Side-chain requirements for a minibinder against a Planctomycetota four-helix bundle protein

An arginine near the amino terminus distinguishes the site studied here, offering a binder a positive charge, a long side chain to lie against and an accessible backbone. It belongs to the target, a four-helix bundle protein from a Planctomycetota bacterium.

Target sequence, possibly one domain of the protein: MRFEELRVWQEARKLVRDVHVALKHLRNDAGLGDQMRRAAISVVSNIAEGNDRGTSREFRQFLIIARGSCGELRAQLYVASDLGYLDEGRFTELTTQASVLSKMLSAFIASLTKQ

Starting design, a helical minibinder of 87 residues: MRSILRKKLKKIVYFLINKKPKKADKVIKEVIRFLKRQGYPASTISDAEIILDVLYDAVRVKGSDDPEFLDNIVDTYVDYIEEVLAQ

Structure prediction before any mutation:
């Protein structure tokens, strides 16, 4: 199964794009934007790598890492909003996307632990 | 309710293991329309869609080689949907 066909991967890909768009003009941010971009890319990358490892156990491990990165991004969205780097509409849109993705990852992880 | 959900999710799984994803997606849409007709809030419908999207991925990743997995995954995802509906 190709990772491009996974709905969870497609959702992560959309989040990466939307994070980059939201941060496109951010300057003098003490590196927060780069950290957020890295966290978003980590989500999509770990889903893809976990899928391509070929075992449910390995996939589950990478999905847990992806969920961790999604949580990191979600925390950073609050910081970016508090510092005035994101307007309220963007903050709400991105945190909703991150929350949806975290729910998808949690359900997927749970499915892979039951035999 | 559970009987209906179980029948629909079994059908989704059947189409996915037989490489008929368009038909599986049609059944997913049927479940969502049914839940909307029952009057569930939009947030509940959204959570049910998340669960069905993950079922779609999980079945396609795991494949058809383990009948016990396939029976368990249907009941597991019916449980997830029922939990969301009870909120």
């Amino acid at each position: 199964m190709r990772f491009e066909e996974l709905r969870v991967w497609q959702e992560a890909r959309k989040l990466v794009r939307d994070v980059h768009v939201a941060l496109k003009h951010l300057r003098n941010d003490a590196g927060l934007g780069d950290q957020m971009r890295r966290a978003a890319i980590s989500v999509v990358s770990n889903i893809a790598e976990g899928n391509d490892r070929g075992t449910s156990r390995e996939f589950r491990q990478f999905l847990i890492i992806a969920r961790g990165s999604c949580g990191e991004l979600r925390a950073q969205l609050y910081v970016a909003s508090d510092l005035g780097y994101l307007d309220e509409g963007r903050f709400t849109e991105l945190t909703t996307q991150a929350s949806v993705l975290s729910k998808m990852l949690s359900a997927f992880i749970a499915s892979l632990t039951k035999q | 309710m559970r009987s209906i959900l179980r029948k629909k999710l079994k059908k989704i799984v059947y189409f996915l293991i037989n490489k008929k994803p368009k038909k599986a997606d049609k059944v997913i849409k049927e479940v969502i329309r049914f839940l909307k007709r029952q009057g569930y809030p939009a947030s509940t419908i959204s959570d049910a869609e998340i669960i069905l999207d993950v079922l779609y991925d999980a079945v396609r990743v795991k494949g058809s080689d383990d009948p016990e997995f396939l029976d368990n995954i249907v009941d597991t995802y019916v449980d997830y949907i029922e939990e969301v509906l009870a909120q």

All structures and binding effects described here come from computation, not measurement.

The arginine, target R7, initially forms salt bridges with binder D25 and D53 and lies against binder Y56. The binder's third helix also covers target M104, A107 and F108, while its fourth reaches target S111. Each trial changes the working design, meaning the best binder so far, and changed positions always refer to the binder.

Trial 1. Here is the call for K to E at position 22, V to N at position 54 and Y to H at position 77: predicted binding is down. Position 22 has no steady target contact in either form. Binder N54 keeps target A107 and F108 but loses M104, and binder H77 lacks the tyrosine's hydrogen bond to target S111. A polar amide plausibly suits the nonpolar patch poorly, although the changes cannot be separated. The starting design stays.

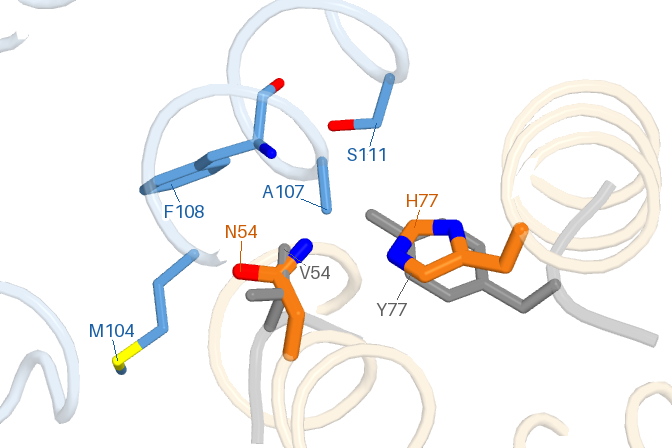
V to N at position 54 and Y to H at position 77 near target M104, A107, F108 and S111, with old side chains gray, new ones orange and target residues blue. The close-ups each come from a single predicted structure, whose polar contacts are dashed; the description keeps to bonds found in a majority of the models.

Trial 2. The variant with D to E at position 53, V to A at position 54 and D to W at position 57 is predicted to bind far less tightly than the working design, and is dropped. It cannot be placed reliably on the target. Binder D57 had hydrogen-bonded to the backbone of target R7 and V8, a role bulky tryptophan is unlikely to fill, and alanine offers less nonpolar surface than valine.

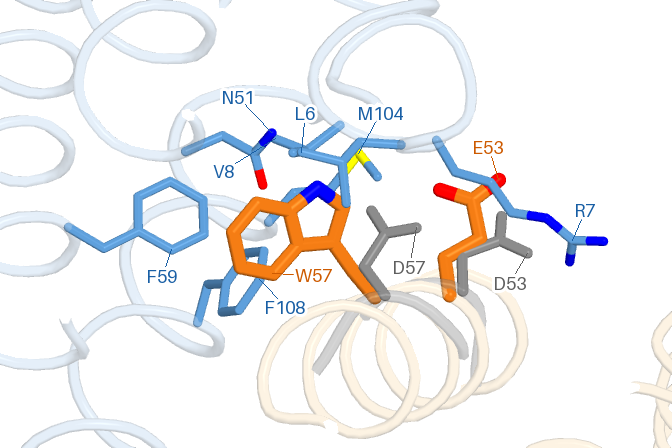
D to W at position 57 and D to E at position 53, overlaid on the earlier pose near target L6, R7, V8 and F108.

Trial 3. Following V to E at position 54, modelled binding is greatly reduced, and no dependable complex emerges. This lone change isolates the valine, which sits against target M104, A107 and F108. Burying a carboxylate there would probably strip it of water without compensation. Valine stays.

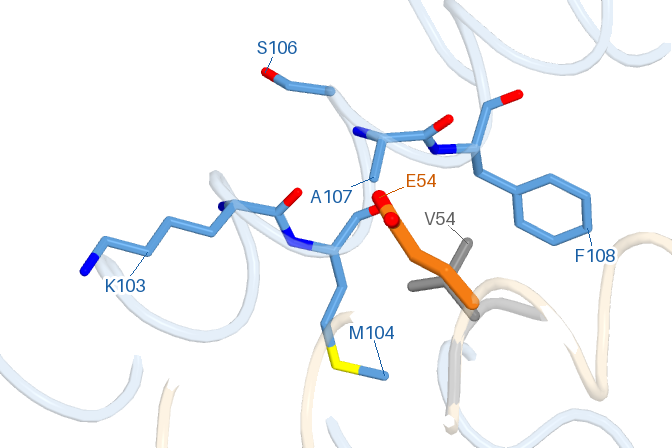
V to E at position 54, overlaid on the earlier pose near target M104, A107 and F108.

Trial 4. For I to L at position 51, predicted binding is up. Isoleucine has no lasting contact with the target, whereas leucine grazes target A107. So small a contact hardly explains the gain, and leucine's greater preference for helices may contribute. Binder L51 is carried forward.

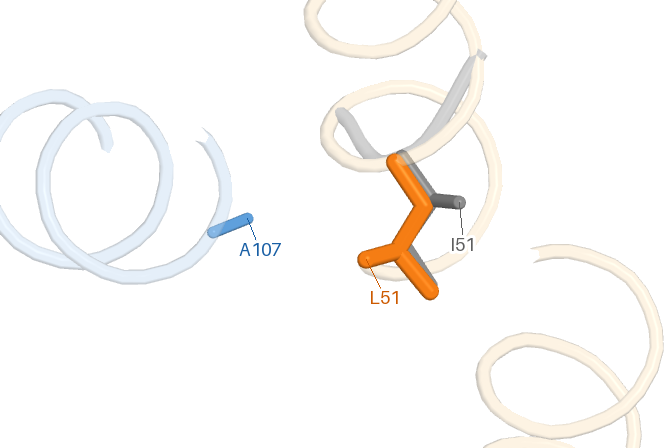
I to L at position 51 beside target A107.

Trial 5. With D to N at position 57, V to H at position 61 and D to Y at position 66, the binder is expected to hold the target far less tightly. Its placement becomes uncertain. Asparagine keeps roughly the aspartate's shape but removes the charge facing the backbone of target R7 and V8. Histidine also brings polarity beside target F59, while binder loop residue D66 had only skimmed target Q115. None is kept.

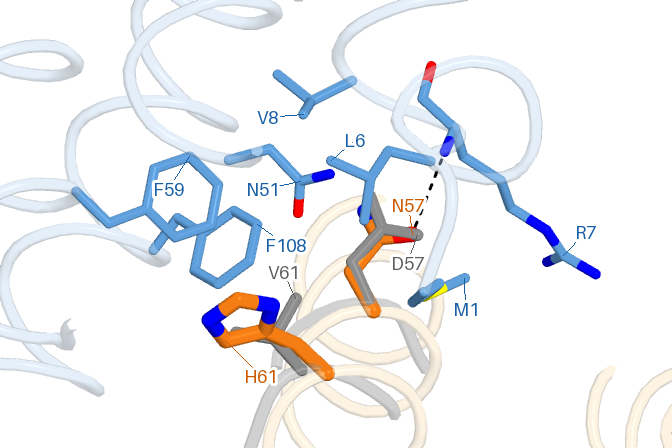
D to N at position 57 and V to H at position 61 near target R7, V8, F59 and F108.

Trial 6. Following I to N at position 50, V to F at position 61 and F to K at position 69, computed binding is enhanced. Where valine met only target F59, binder F61 also reaches target T55, S56 and L112. Binder N50 keeps target M104 but gives up V100 and K103, and position 69 leaves target S111. Elsewhere, binder K62 and Y77 gain hydrogen bonds to the target backbone, and binder D47 loses its salt bridge to target K103. The ring's wider reach is a likely cause, though not isolated. All three changes are adopted.

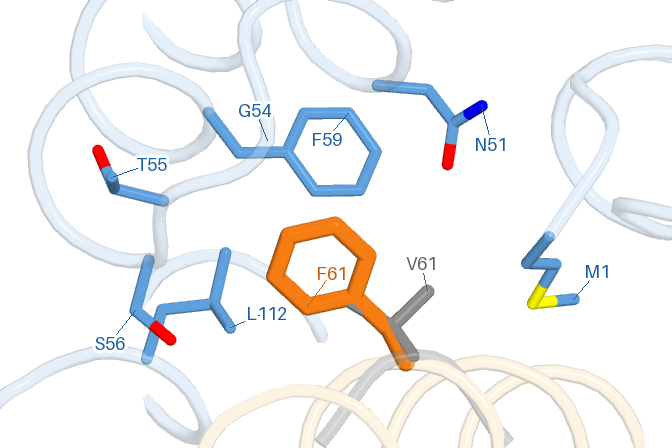
V to F at position 61 among target T55, S56, F59 and L112.

Trial 7. The call for A to H at position 58 and K to R at position 69 is that predicted binding is flat. Binder H58 retains target F108, adds L112 and Q115, and hydrogen-bonds to S111, while binder R69 finds no steady partner. However, binder F61 and K62 both lose target L112, and K62 loses its backbone hydrogen bond, so gains may simply offset losses. Neither change is kept.

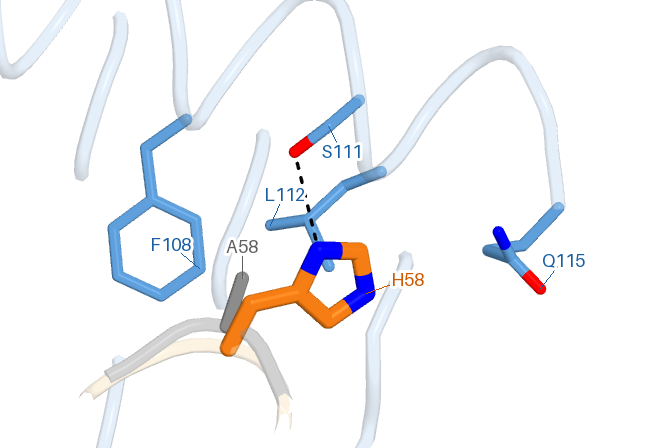
A to H at position 58 near target F108, S111, L112 and Q115.

Trial 8. The variant with Y to F at position 77 is predicted to bind about as tightly as the working design. Removing the hydroxyl eliminates hydrogen bonds to target S111 and the backbone of target A107, but the ring rests against S111. Those bonds seem to add little, perhaps because water competes for them. Tyrosine stays.

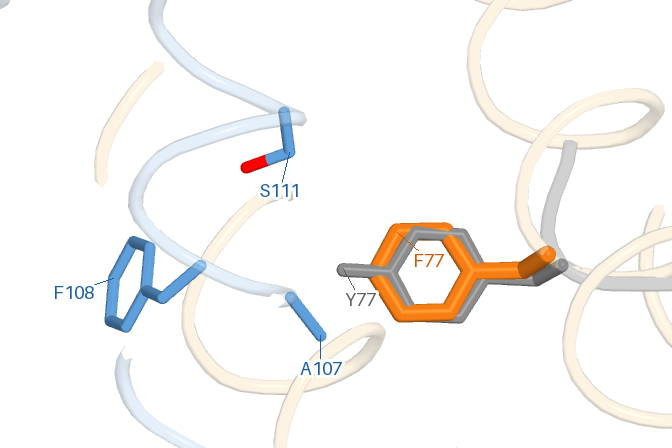
Y to F at position 77 near target A107, F108 and S111.

Trial 9. Following K to L at position 62 and N to E at position 72, modelled binding is enhanced. Binder L62 gives up the lysine's hydrogen bond to the backbone of target S111 but stays against target L112, now pairing two nonpolar side chains. Binder E72 just reaches target K114, where asparagine had no steady contact, and may add some charge attraction. Either could be responsible, and both are carried forward.

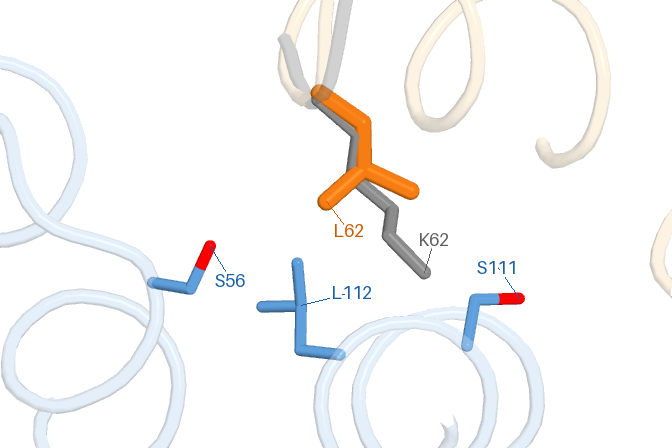
K to L at position 62 near target S56, S111 and L112.

Trial 10. For I to D at position 28, Y to Q at position 56 and D to V at position 57, predicted binding is sharply down. No trustworthy arrangement of the complex results. All three original residues border target R7, binder I28 only lightly. Valine cannot reproduce the aspartate's hydrogen bonds, and glutamine removes a ring from beside the arginine, so both are plausible causes. The variant is discarded.

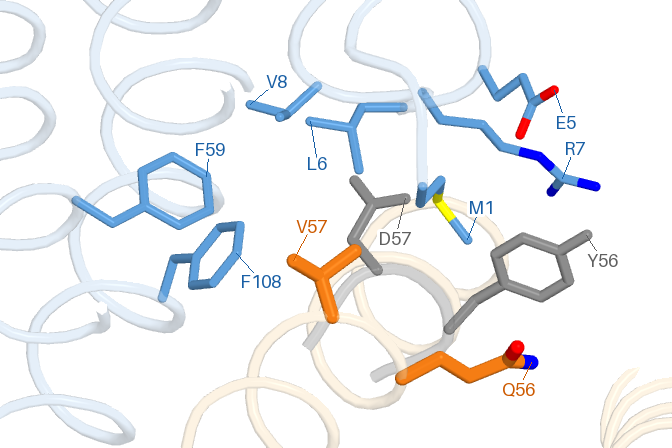
D to V at position 57 and Y to Q at position 56 near target L6, R7, V8 and F108.

Trial 11. The variant with R to K at position 60, F to N at position 61 and Y to W at position 77 is expected to bind far less tightly, and is set aside. Binder K60 still meets target M1 but, despite its charge, loses the salt bridge to target E5. Binder N61 touches target F59 and F108 but not T55, S56 or L112, and binder W77 lacks the tyrosine's hydrogen bonds. Since those bonds appear dispensable in trial 8, the first two changes are likelier causes.

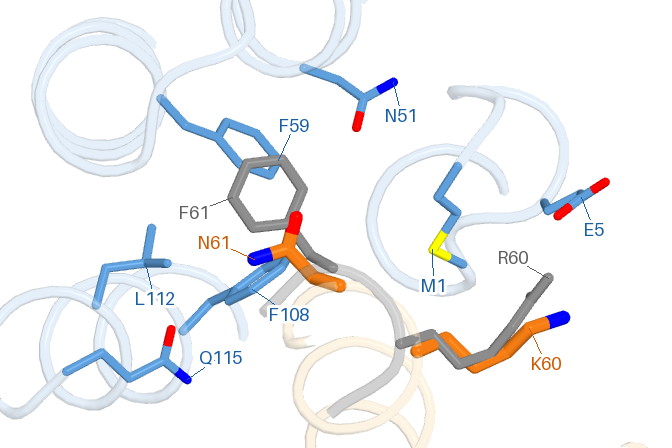
F to N at position 61 and R to K at position 60 near target M1, E5, F59 and F108.

Trial 12. Following K to R at position 69, computed binding is essentially unaltered. Lysine only brushes target Q115, whereas arginine hydrogen-bonds to the backbone of target S111. A bond at the interface's edge may be worth little more than the bonds to water it replaces. Lysine stays.

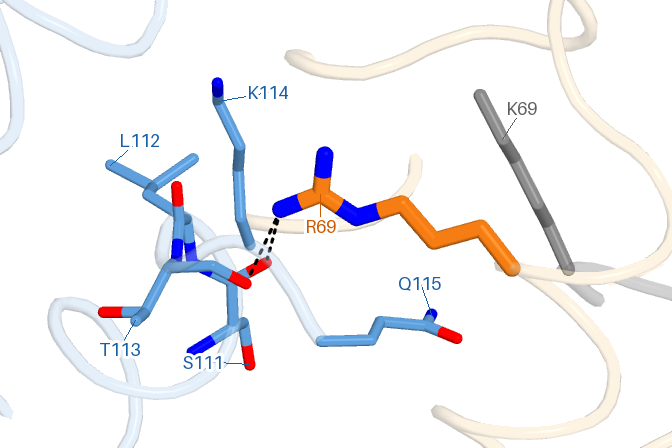
K to R at position 69 near target S111, L112 and Q115.

Trial 13. Here is the call for L to F at position 51 and V to Y at position 54: predicted binding is far down. The binder has no reliable placement. Two aromatic rings probably crowd the surface around target M104, A107 and F108, where the smaller residues fit, though their separate effects are unknown. Neither is kept.

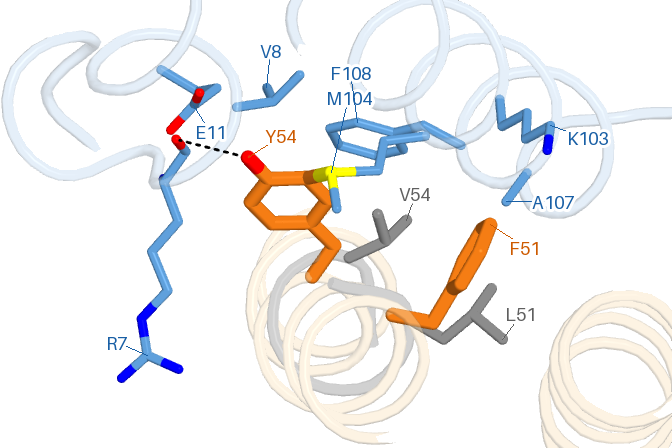
V to Y at position 54 and L to F at position 51 near target M104, A107 and F108.

Trial 14. With K to R at position 69 and Q to M at position 87, the binder is predicted to hold about as tightly as the working design. Arginine again bonds to the backbone of target S111, and the binder's terminal residue has no steady target contact in either form. The result agrees with trial 12, and nothing is carried forward.

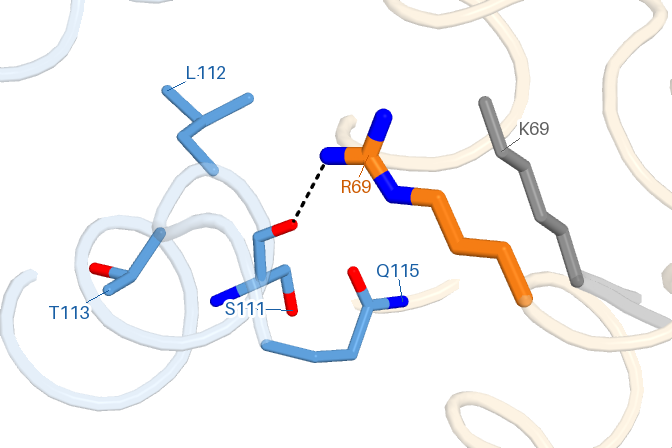
K to R at position 69 near target S111, L112, T113 and Q115.

Trial 15. Following R to E at position 60 and F to I at position 61, modelled binding is greatly reduced. Binder E60 loses the salt bridge to target E5 and may repel it. Binder I61 contacts target M1, L6, F59 and F108 but leaves T55, S56 and L112, suggesting that where a side chain reaches matters as well as its hydrophobicity. The pair is rejected.

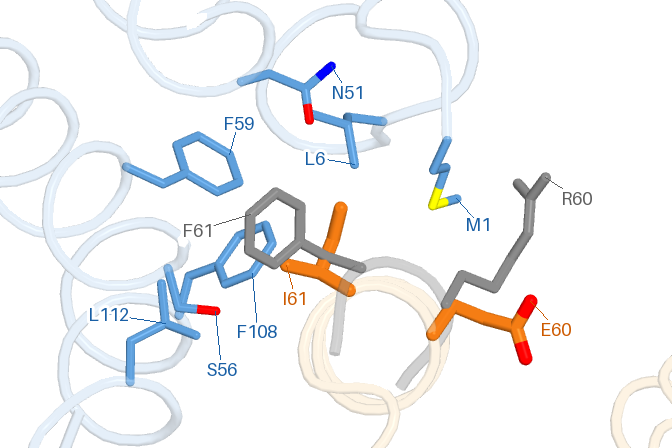
F to I at position 61 and R to E at position 60 near target M1, F59, F108 and L112.

Trial 16. For K to R at position 69 and Y to H at position 77, predicted binding is flat. Binder R69 now bonds to the backbone of target L112, binder H77 trades the tyrosine's hydrogen bonds for glancing contact, and binder I73 settles against target S111. Neither change is kept, but the tolerance of histidine points to position 54 as the likely problem in trial 1.

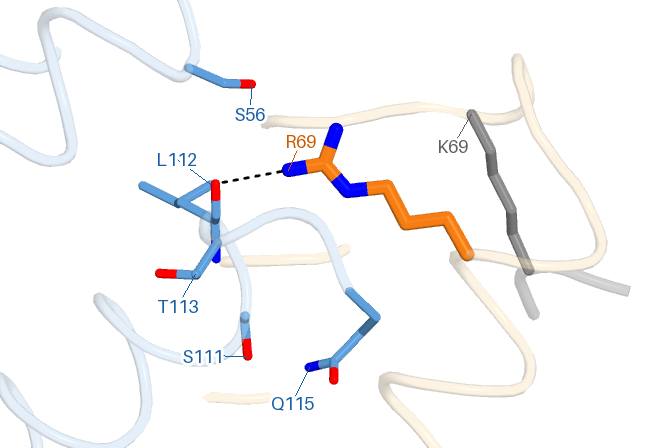
K to R at position 69 near target S56, S111, L112 and Q115.

Trial 17. The variant with D to E at position 57, R to E at position 60 and Y to F at position 77 is expected to bind far less tightly, and is dropped. Binder E57, one methylene longer, bonds to the backbone of target R7 but no longer V8. Binder D25 and Y56 lose their hold on target R7, and the salt bridge to target E5 disappears. Because phenylalanine at 77 is neutral in trial 8, the glutamates are the probable cause.

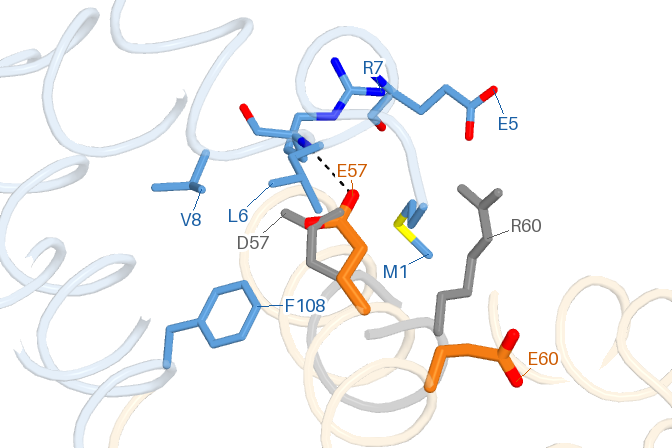
D to E at position 57 and R to E at position 60 near target M1, E5, R7 and V8.

Trial 18. Following K to N at position 10, computed binding is about the same. This position lies in the binder's first helix, and neither side chain steadily engages the target. Lysine stays.

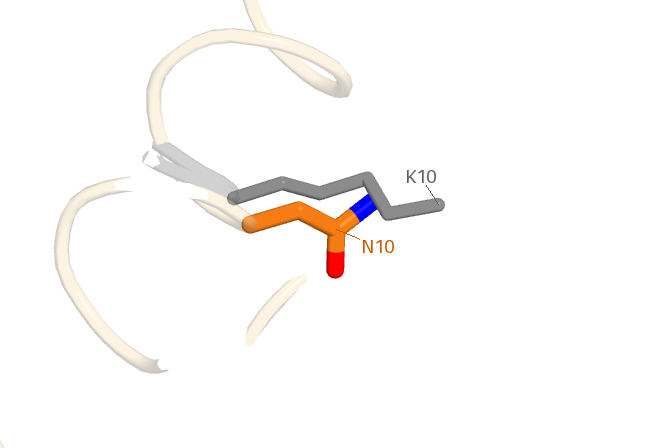
K to N at position 10, with no target residue close enough to be drawn.

Trial 19. The call for F to L at position 61 and L to E at position 62 is that predicted binding is steeply down. Binder L61 meets target F59 and F108 without the ring's wider reach, and binder E62 has no steady contact, so both positions lose target L112. A restored salt bridge between binder D47 and target K103 apparently cannot compensate. Neither change is kept.

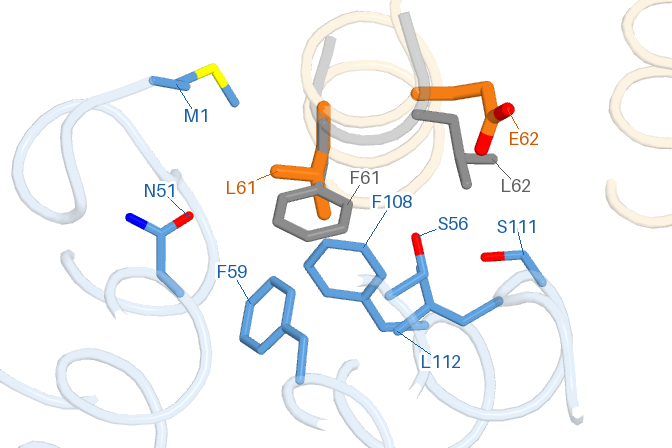
F to L at position 61 and L to E at position 62 near target S56, F59, F108 and L112.

The best design overall is the one from trial 9, predicted to bind far better than the start and modelled with a confident interface. It carries I to N at position 50, I to L at position 51, V to F at position 61, K to L at position 62, F to K at position 69 and N to E at position 72.

Final design: MRSILRKKLKKIVYFLINKKPKKADKVIKEVIRFLKRQGYPASTISDAENLLDVLYDAVRFLGSDDPEKLDEIVDTYVDYIEEVLAQ

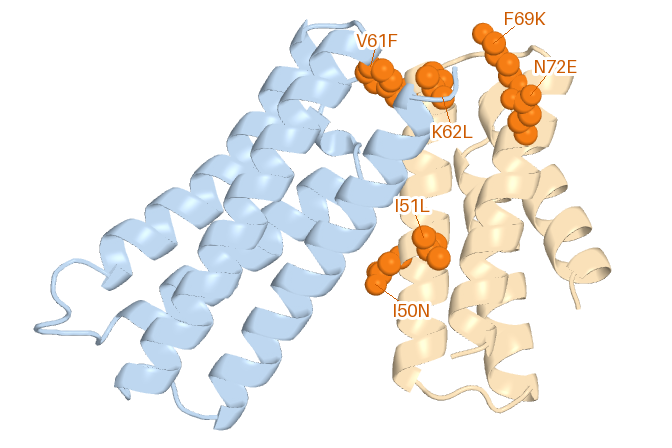
The final complex, with the target pale blue, the binder pale orange and side chains that differ from the start as orange spheres.

The predictions favor an interface carried by the binder's third helix. Single changes support a compact nonpolar valine at 54, against target M104, A107 and F108, and leucine at 51. Combined changes suggest aspartate at 57 for the backbone of target R7 and V8, arginine at 60 for target E5, phenylalanine at 61 spanning target T55, S56, F59 and L112, and leucine at 62 beside target L112. Binder D25, D53 and Y56 surround target R7, although none is tested alone.

The predictions disfavor charge at binder position 54, and probably polarity or bulk there as well. They also argue against replacing binder D57, R60 or F61, since even conservative substitutions appear only in much poorer variants. Binder positions 69 and 77 are more permissive, and extra hydrogen bonds around target S111 bring little predicted benefit by themselves.